Scientist: The target is a dihydropteroate synthase type-2 family protein from Leptospira.

Target sequence: MIFDPGMGFFLSPDFQVSFEVLRRIQTLREEFSPMMVSVTKKSFLGNALGGLKVDEREIATVIAELYLSIQNVEYIRTHEPKNLKQALGIWNLLRL

Starting minibinder: MRIEHQVIEDNERQTWIVVYRVYEPGEPEPTDVEIELDSDVRVVGVEERGGNGVSDRLLEAFKAHAKQLIN

Colleague: All structures and binding effects here are model predictions, and experiments might show something different.

Scientist: What does L69I do? The binder's L69, in its helix, only grazes the target's P81 and K82.

Colleague: Predicted binding is unchanged. Isoleucine brushes the same residues, so rearranging this peripheral side chain seems to matter little.

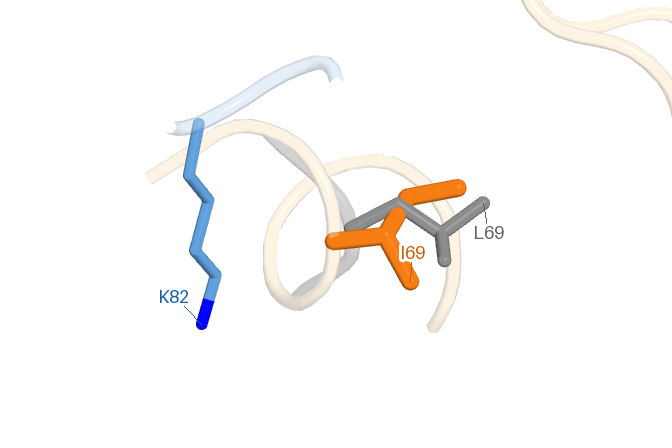
L69I near target K82, with the old side chain gray, the new one orange and target residues blue. Here and below, any dashes link polar atoms that lie close in one sampled model; the text goes by what most predictions agree on, which may be fewer bonds.

Scientist: And D10L+N11Q? D10, in the binder's first strand, lies against target Y75. N11, in the following loop, hydrogen-bonds to target S69 and the backbones of S69, V73 and E74.

Colleague: Predicted affinity decreases sharply. L10 still meets Y75, and Q11 keeps its bonds to S69 and the E74 backbone, but loses those to the S69 and V73 backbones. The longer amide may fit poorly, though the two mutations aren't separated.

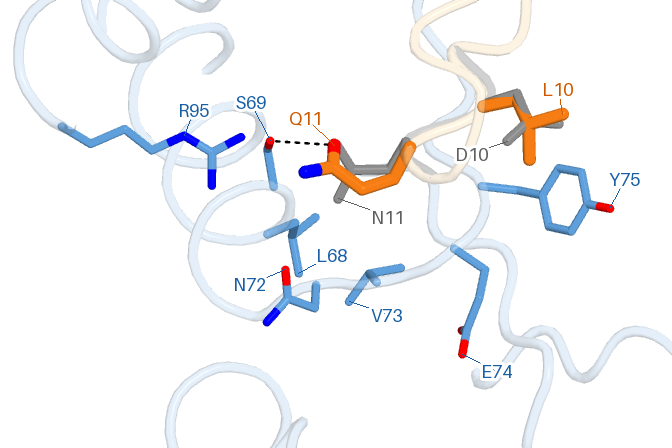
D10L+N11Q beside target S69, V73, E74 and Y75.

Scientist: What about E9Q? The binder's E9 pairs its backbone with target I76 and rests against L84 and L88.

Colleague: It is predicted to be tolerated. Q9 keeps those contacts, and binder W16 now reaches target L88. The negative charge appears dispensable.

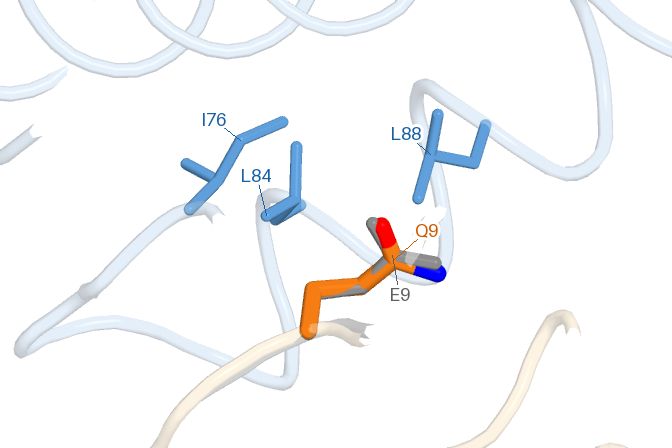
E9Q with target I76, L84 and L88.

Scientist: Then E9R+L69V, reversing that charge beside the target's leucines and shrinking the residue that grazes P81 and K82?

Colleague: Predicted affinity stays about level. R9 keeps I76 and L88 but loses L84, while V69 remains peripheral. Binder E12 gains contact with target E74, and W16 with L88. Neither charge seems preferred at position 9.

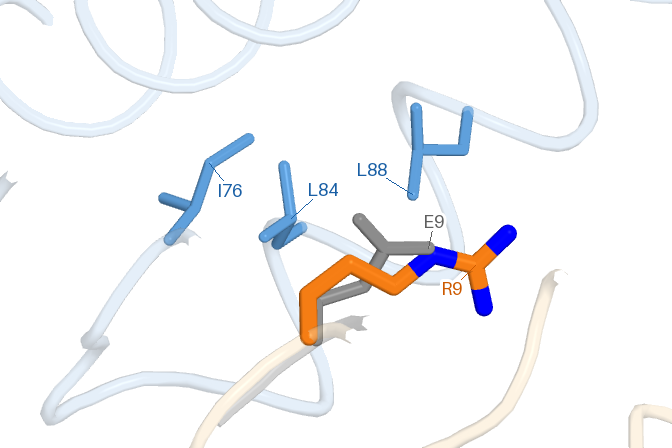
E9R with target I76, L84 and L88.

Scientist: How does Q68A fare? This glutamine in the binder's helix just brushes target K82.

Colleague: The mutation is computed to be neutral. Alanine remains in marginal contact with K82, suggesting the glutamine contributes little.

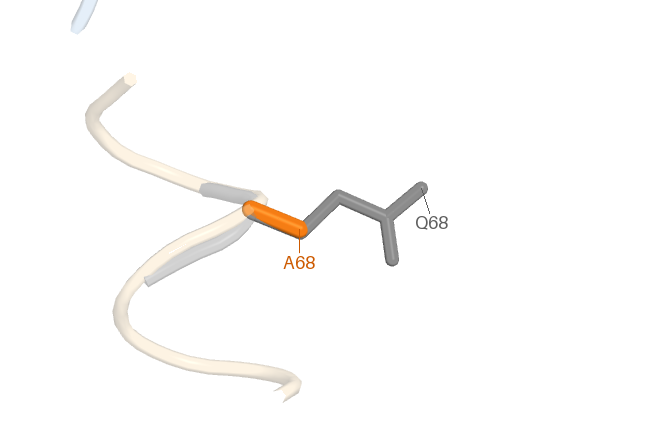
Q68A, with no target residue close enough to be drawn.

Scientist: Consider N11F+Q68F. The binder's N11 bonds to target S69, V73 and E74, while Q68 skims K82.

Colleague: The pair is predicted to be severely damaging. F11 keeps the E74 backbone bond and leans on target N72, but loses S69 and V73. F68 adds a backbone hydrogen bond to K82. I suspect position 11, since a phenyl ring cannot replace an amide's hydrogen bonds.

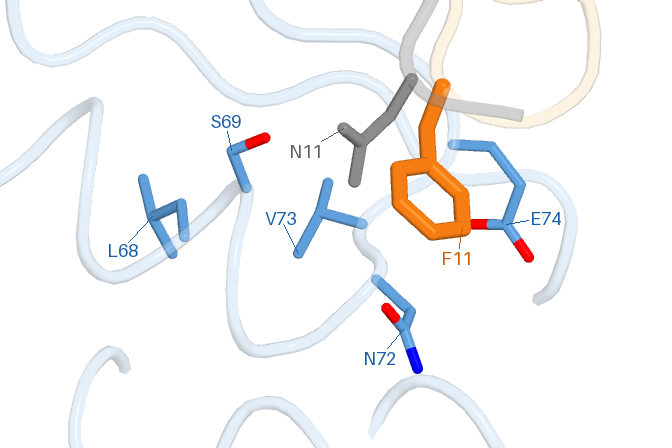
N11F among target S69, N72, V73 and E74.

Scientist: What happens with N11Y alone, replacing that amide beside target S69 and V73 with a ring carrying a hydroxyl?

Colleague: Predicted binding is greatly reduced. Y11 hydrogen-bonds to target N72 and keeps the E74 backbone bond, but S69 and V73 are lost again. This isolates position 11, and suggests that the site needs asparagine's short reach and particular bonding geometry.

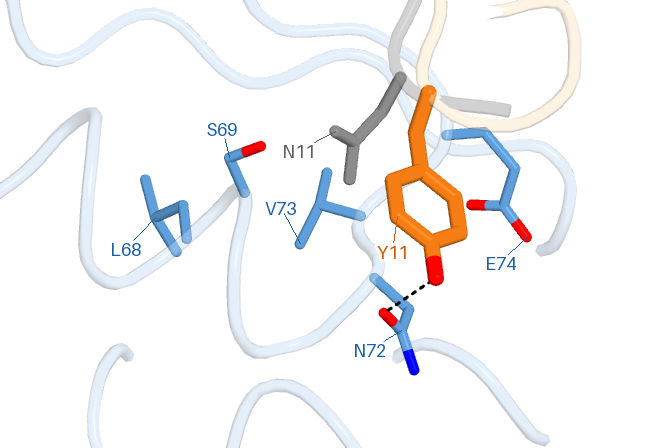
N11Y among target S69, N72, V73 and E74.

Scientist: And W16Y+L69F? W16, in the binder's second strand, covers target P81, L84 and K85, while L69 grazes P81 and K82.

Colleague: Together they are predicted to weaken binding. Y16 retains only K85. F69 settles against P81 and binder Q14 bonds to target N92, but binder I70 loses K85. The smaller ring may cover this helical surface less well, though L69F could also contribute.

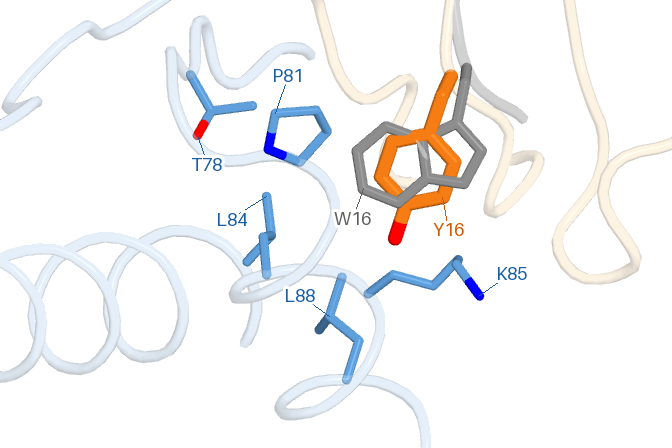
W16Y facing target P81, L84, K85 and L88.

Scientist: What about I8W+I70E? The binder's first-strand I8 sits against target M36 and Y75, and its helical I70 against P81 and K85.

Colleague: That combination is computed to be unfavorable. W8 adds target F3, I76 and R77, and other binder residues reach F3 and P5, but binder Q6 loses its hydrogen bond to R77. E70 leaves P81 and only skims K82 and K85. Either the lost bond or the lost nonpolar packing could outweigh the gains.

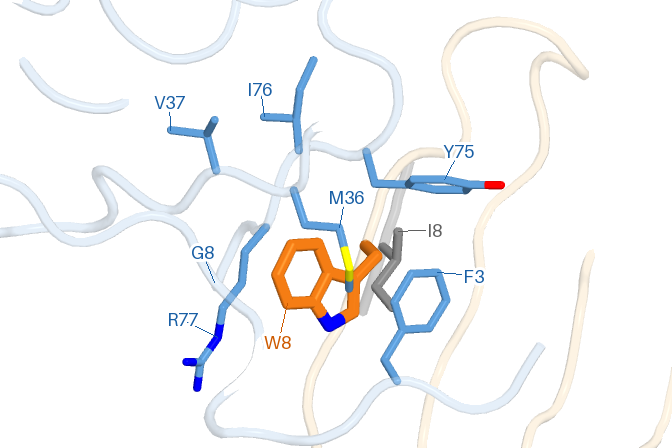
I8W with target F3, M36, Y75, I76 and R77.

Scientist: How about D10A+E12Q? The binder's D10 contacts target Y75, and its loop residue E12 lightly touches E74.

Colleague: Predicted affinity increases, so this candidate becomes the parent sequence. A10 keeps Y75, and Q12 grazes R29 and E74. Binder I8, W16 and R21 gain target F3, L88 and P5, respectively, while Q6 packs less against R77. Removing negative charges near E74 may ease repulsion, but neither mutation can be credited alone.

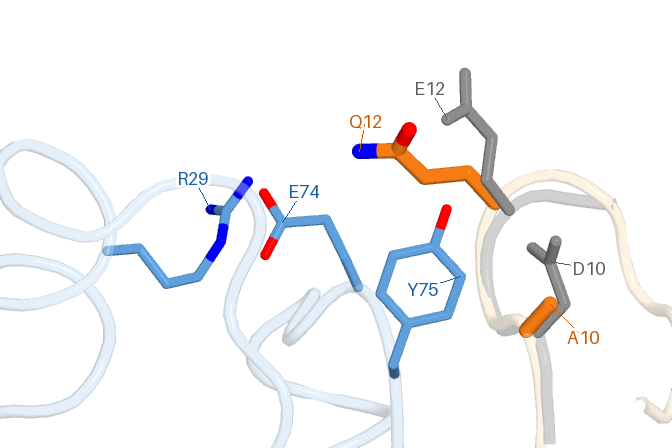
D10A+E12Q near target R29, E74 and Y75.

Scientist: From that parent, what does V7N+N11Q do? The binder's V7 pairs its backbone with target T78 and touches P81, while N11 still bonds to S69, V73 and E74.

Colleague: Predicted affinity decreases steeply, and the binder cannot be placed reliably, so there are no new contacts to interpret. N11Q has appeared in another poor candidate, and asparagine generally suits strands less well than valine. Both may contribute.

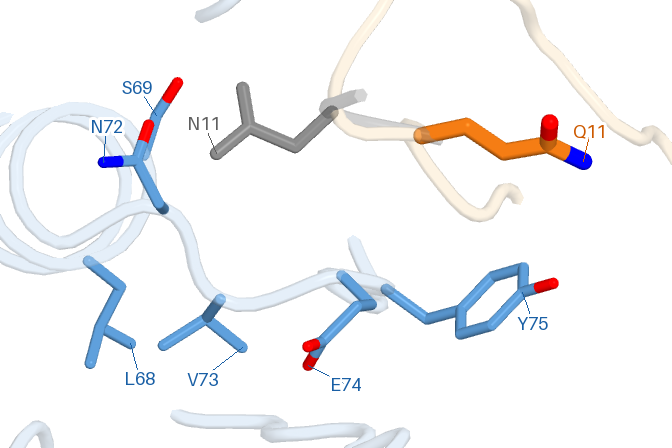
N11Q near target S69, V73, E74 and Y75.

Scientist: And A10K+D32W? A10 lies against target Y75, and D32, in the binder's third strand, skims target I2 and F3.

Colleague: Predicted binding is reduced. K10 keeps Y75, but W32 finds no lasting contact. Binder Q6 regains packing against R77, while I8, R21 and E34 lose interactions with target F3, P5 and M1. These shifts don't clearly explain the result.

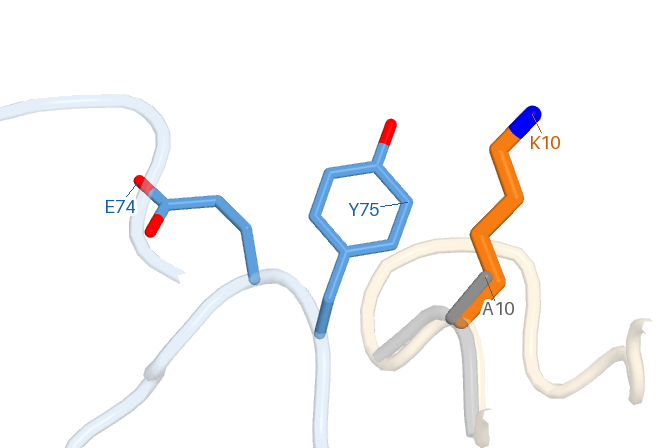
A10K beside target E74 and Y75.

Scientist: What about E9Y? The binder's E9 still has its backbone bond to target I76 and its side chain against L84 and L88.

Colleague: It is predicted to be advantageous, and joins D10A+E12Q in the parent sequence. Y9 keeps the backbone bond and lies against I76 and L88, though no longer L84. An aromatic ring probably suits this hydrophobic patch better than glutamate, glutamine or arginine. Binder R21 and E34 lose target P5 and M1, so those contacts appear expendable.

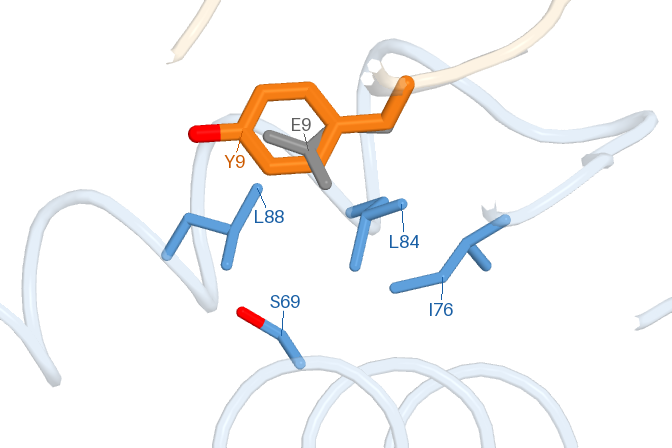
E9Y with target S69, I76, L84 and L88.

Scientist: How does I70Y compare with this parent? The binder's I70 rests against target P81 and K85.

Colleague: Predicted binding is essentially unchanged, so I70 stays. Tyrosine keeps both contacts, binder V41 reaches K85, and the backbone of binder N71 bonds to K82. Either side chain seems able to cover the proline ring and lysine's hydrocarbon stem.

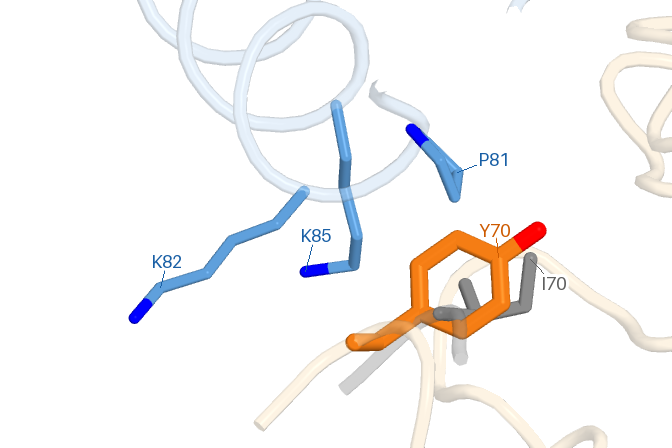
I70Y with target P81, K82 and K85.

Scientist: Then I8W+N71W? The binder's I8 now contacts target M36, Y75 and R77, and its terminal N71 brushes K82.

Colleague: This candidate is predicted to weaken binding. W8 adds target I2, W71 only grazes K82 and K85, and binder Q12 gains contacts with N72 and E74. Binder Q6 again loses its hydrogen bond to R77. That happens in both I8W candidates, suggesting the bulky ring disturbs it, although I8W never appears alone.

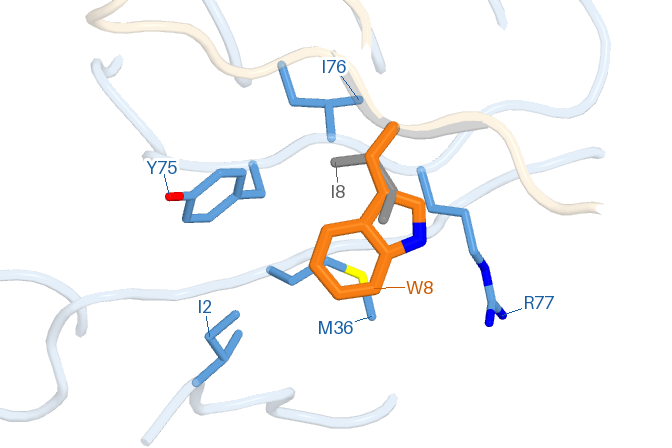
I8W with target I2, M36, Y75, I76 and R77.

Scientist: What does R13K do? This binder loop residue has only a glancing contact with target Y75.

Colleague: It is predicted to be tolerated, without any gain. Lysine keeps the charge but makes no consistent target contact, so arginine's touch probably adds little.

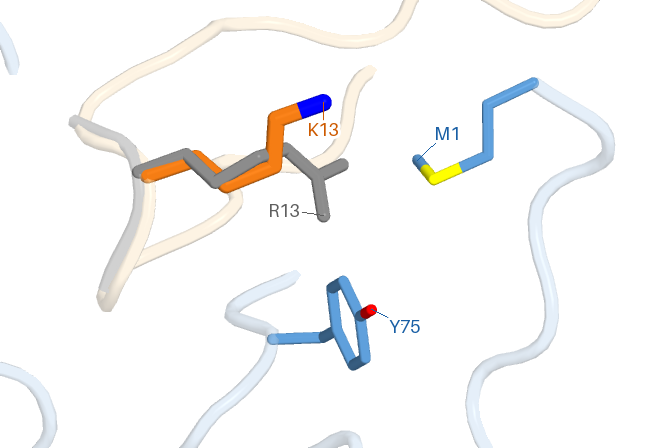
R13K near target M1 and Y75.

Scientist: And V7E+W16I? The binder's V7 contacts target T78 and P81, and W16 spans P81, L84, K85 and L88.

Colleague: The pair is computed to be unfavorable. E7 keeps its T78 backbone bond and P81 contact but stops packing against T78, and I16 reaches only P81. Binder Y9 picks up L84, and I17 and E34 engage target I2. Losing tryptophan's broad face is a plausible cause, as with W16Y, but V7E may share responsibility.

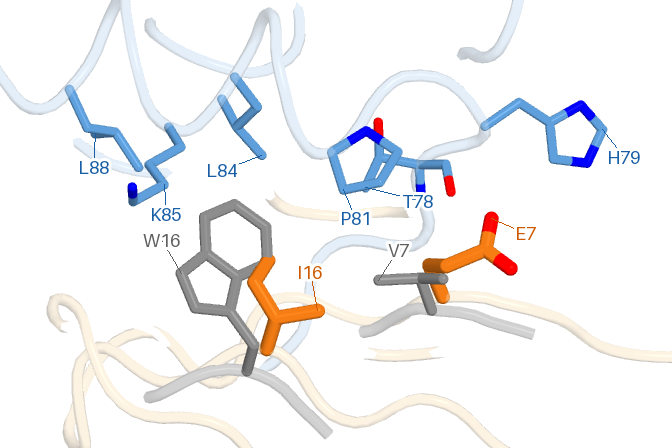
V7E+W16I beside target T78, P81, L84, K85 and L88.

Scientist: What about Q12H+N71D? The binder's Q12 skims target E74, and N71 skims K82.

Colleague: Predicted affinity holds roughly steady, and the parent sequence stays. H12 lies against E74 and Y75, hydrogen-bonding to the E74 backbone and to Y75, while D71 grazes K82 and K85. Binder R13 also bonds to Y75, and D32 meets target I2. Such polar bonds may merely replace bonds to water.

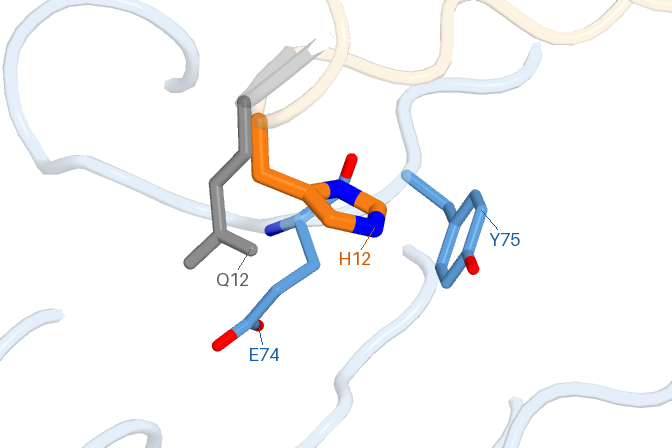
Q12H with target E74 and Y75.

Scientist: Which design comes out best overall?

Colleague: The one carrying E9Y+D10A+E12Q. Its predicted binding is greatly improved over the start, and its interface is modelled with confidence.

Final sequence: MRIEHQVIYANQRQTWIVVYRVYEPGEPEPTDVEIELDSDVRVVGVEERGGNGVSDRLLEAFKAHAKQLIN

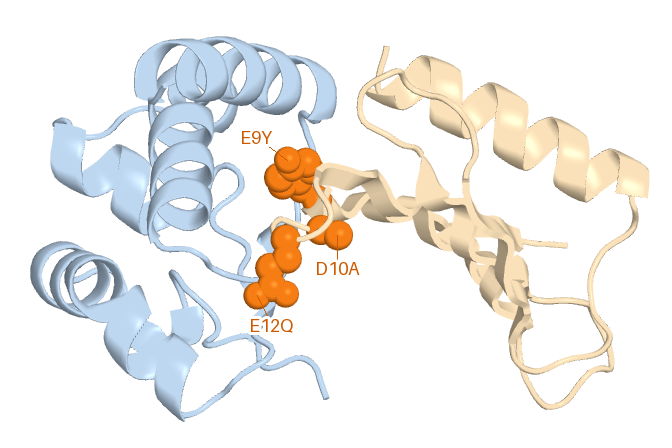
The final complex, with the target pale blue, the binder pale orange and the side chains that differ from the start as orange spheres.

Scientist: So what does this target want from a binder?

Colleague: The predictions favor a strand paired along the target's edge, with backbone bonds from binder positions 7, 9 and 11 to target T78, I76 and E74. Asparagine at 11 is the clearest preference, its short amide bonding to target S69 and V73.

They also favor nonpolar coverage: tyrosine at 9 against target I76 and L88, tryptophan at 16 across P81, L84, K85 and L88, and isoleucine or tyrosine at 70 against P81 and K85. The best design retains V7 against target T78 and P81, I8 against M36 and Y75, and Q6 bonded to R77. Alanine at 10 and glutamine at 12 are favored as a pair, removing acids near target E74.

Above all, the predictions argue against longer or aromatic residues at 11. With less certainty, because these mutations come in pairs, they discourage tryptophan at 8, smaller residues at 16, polar residues at 7 and glutamate at 70. Adding contacts around the rim does not by itself improve predicted binding.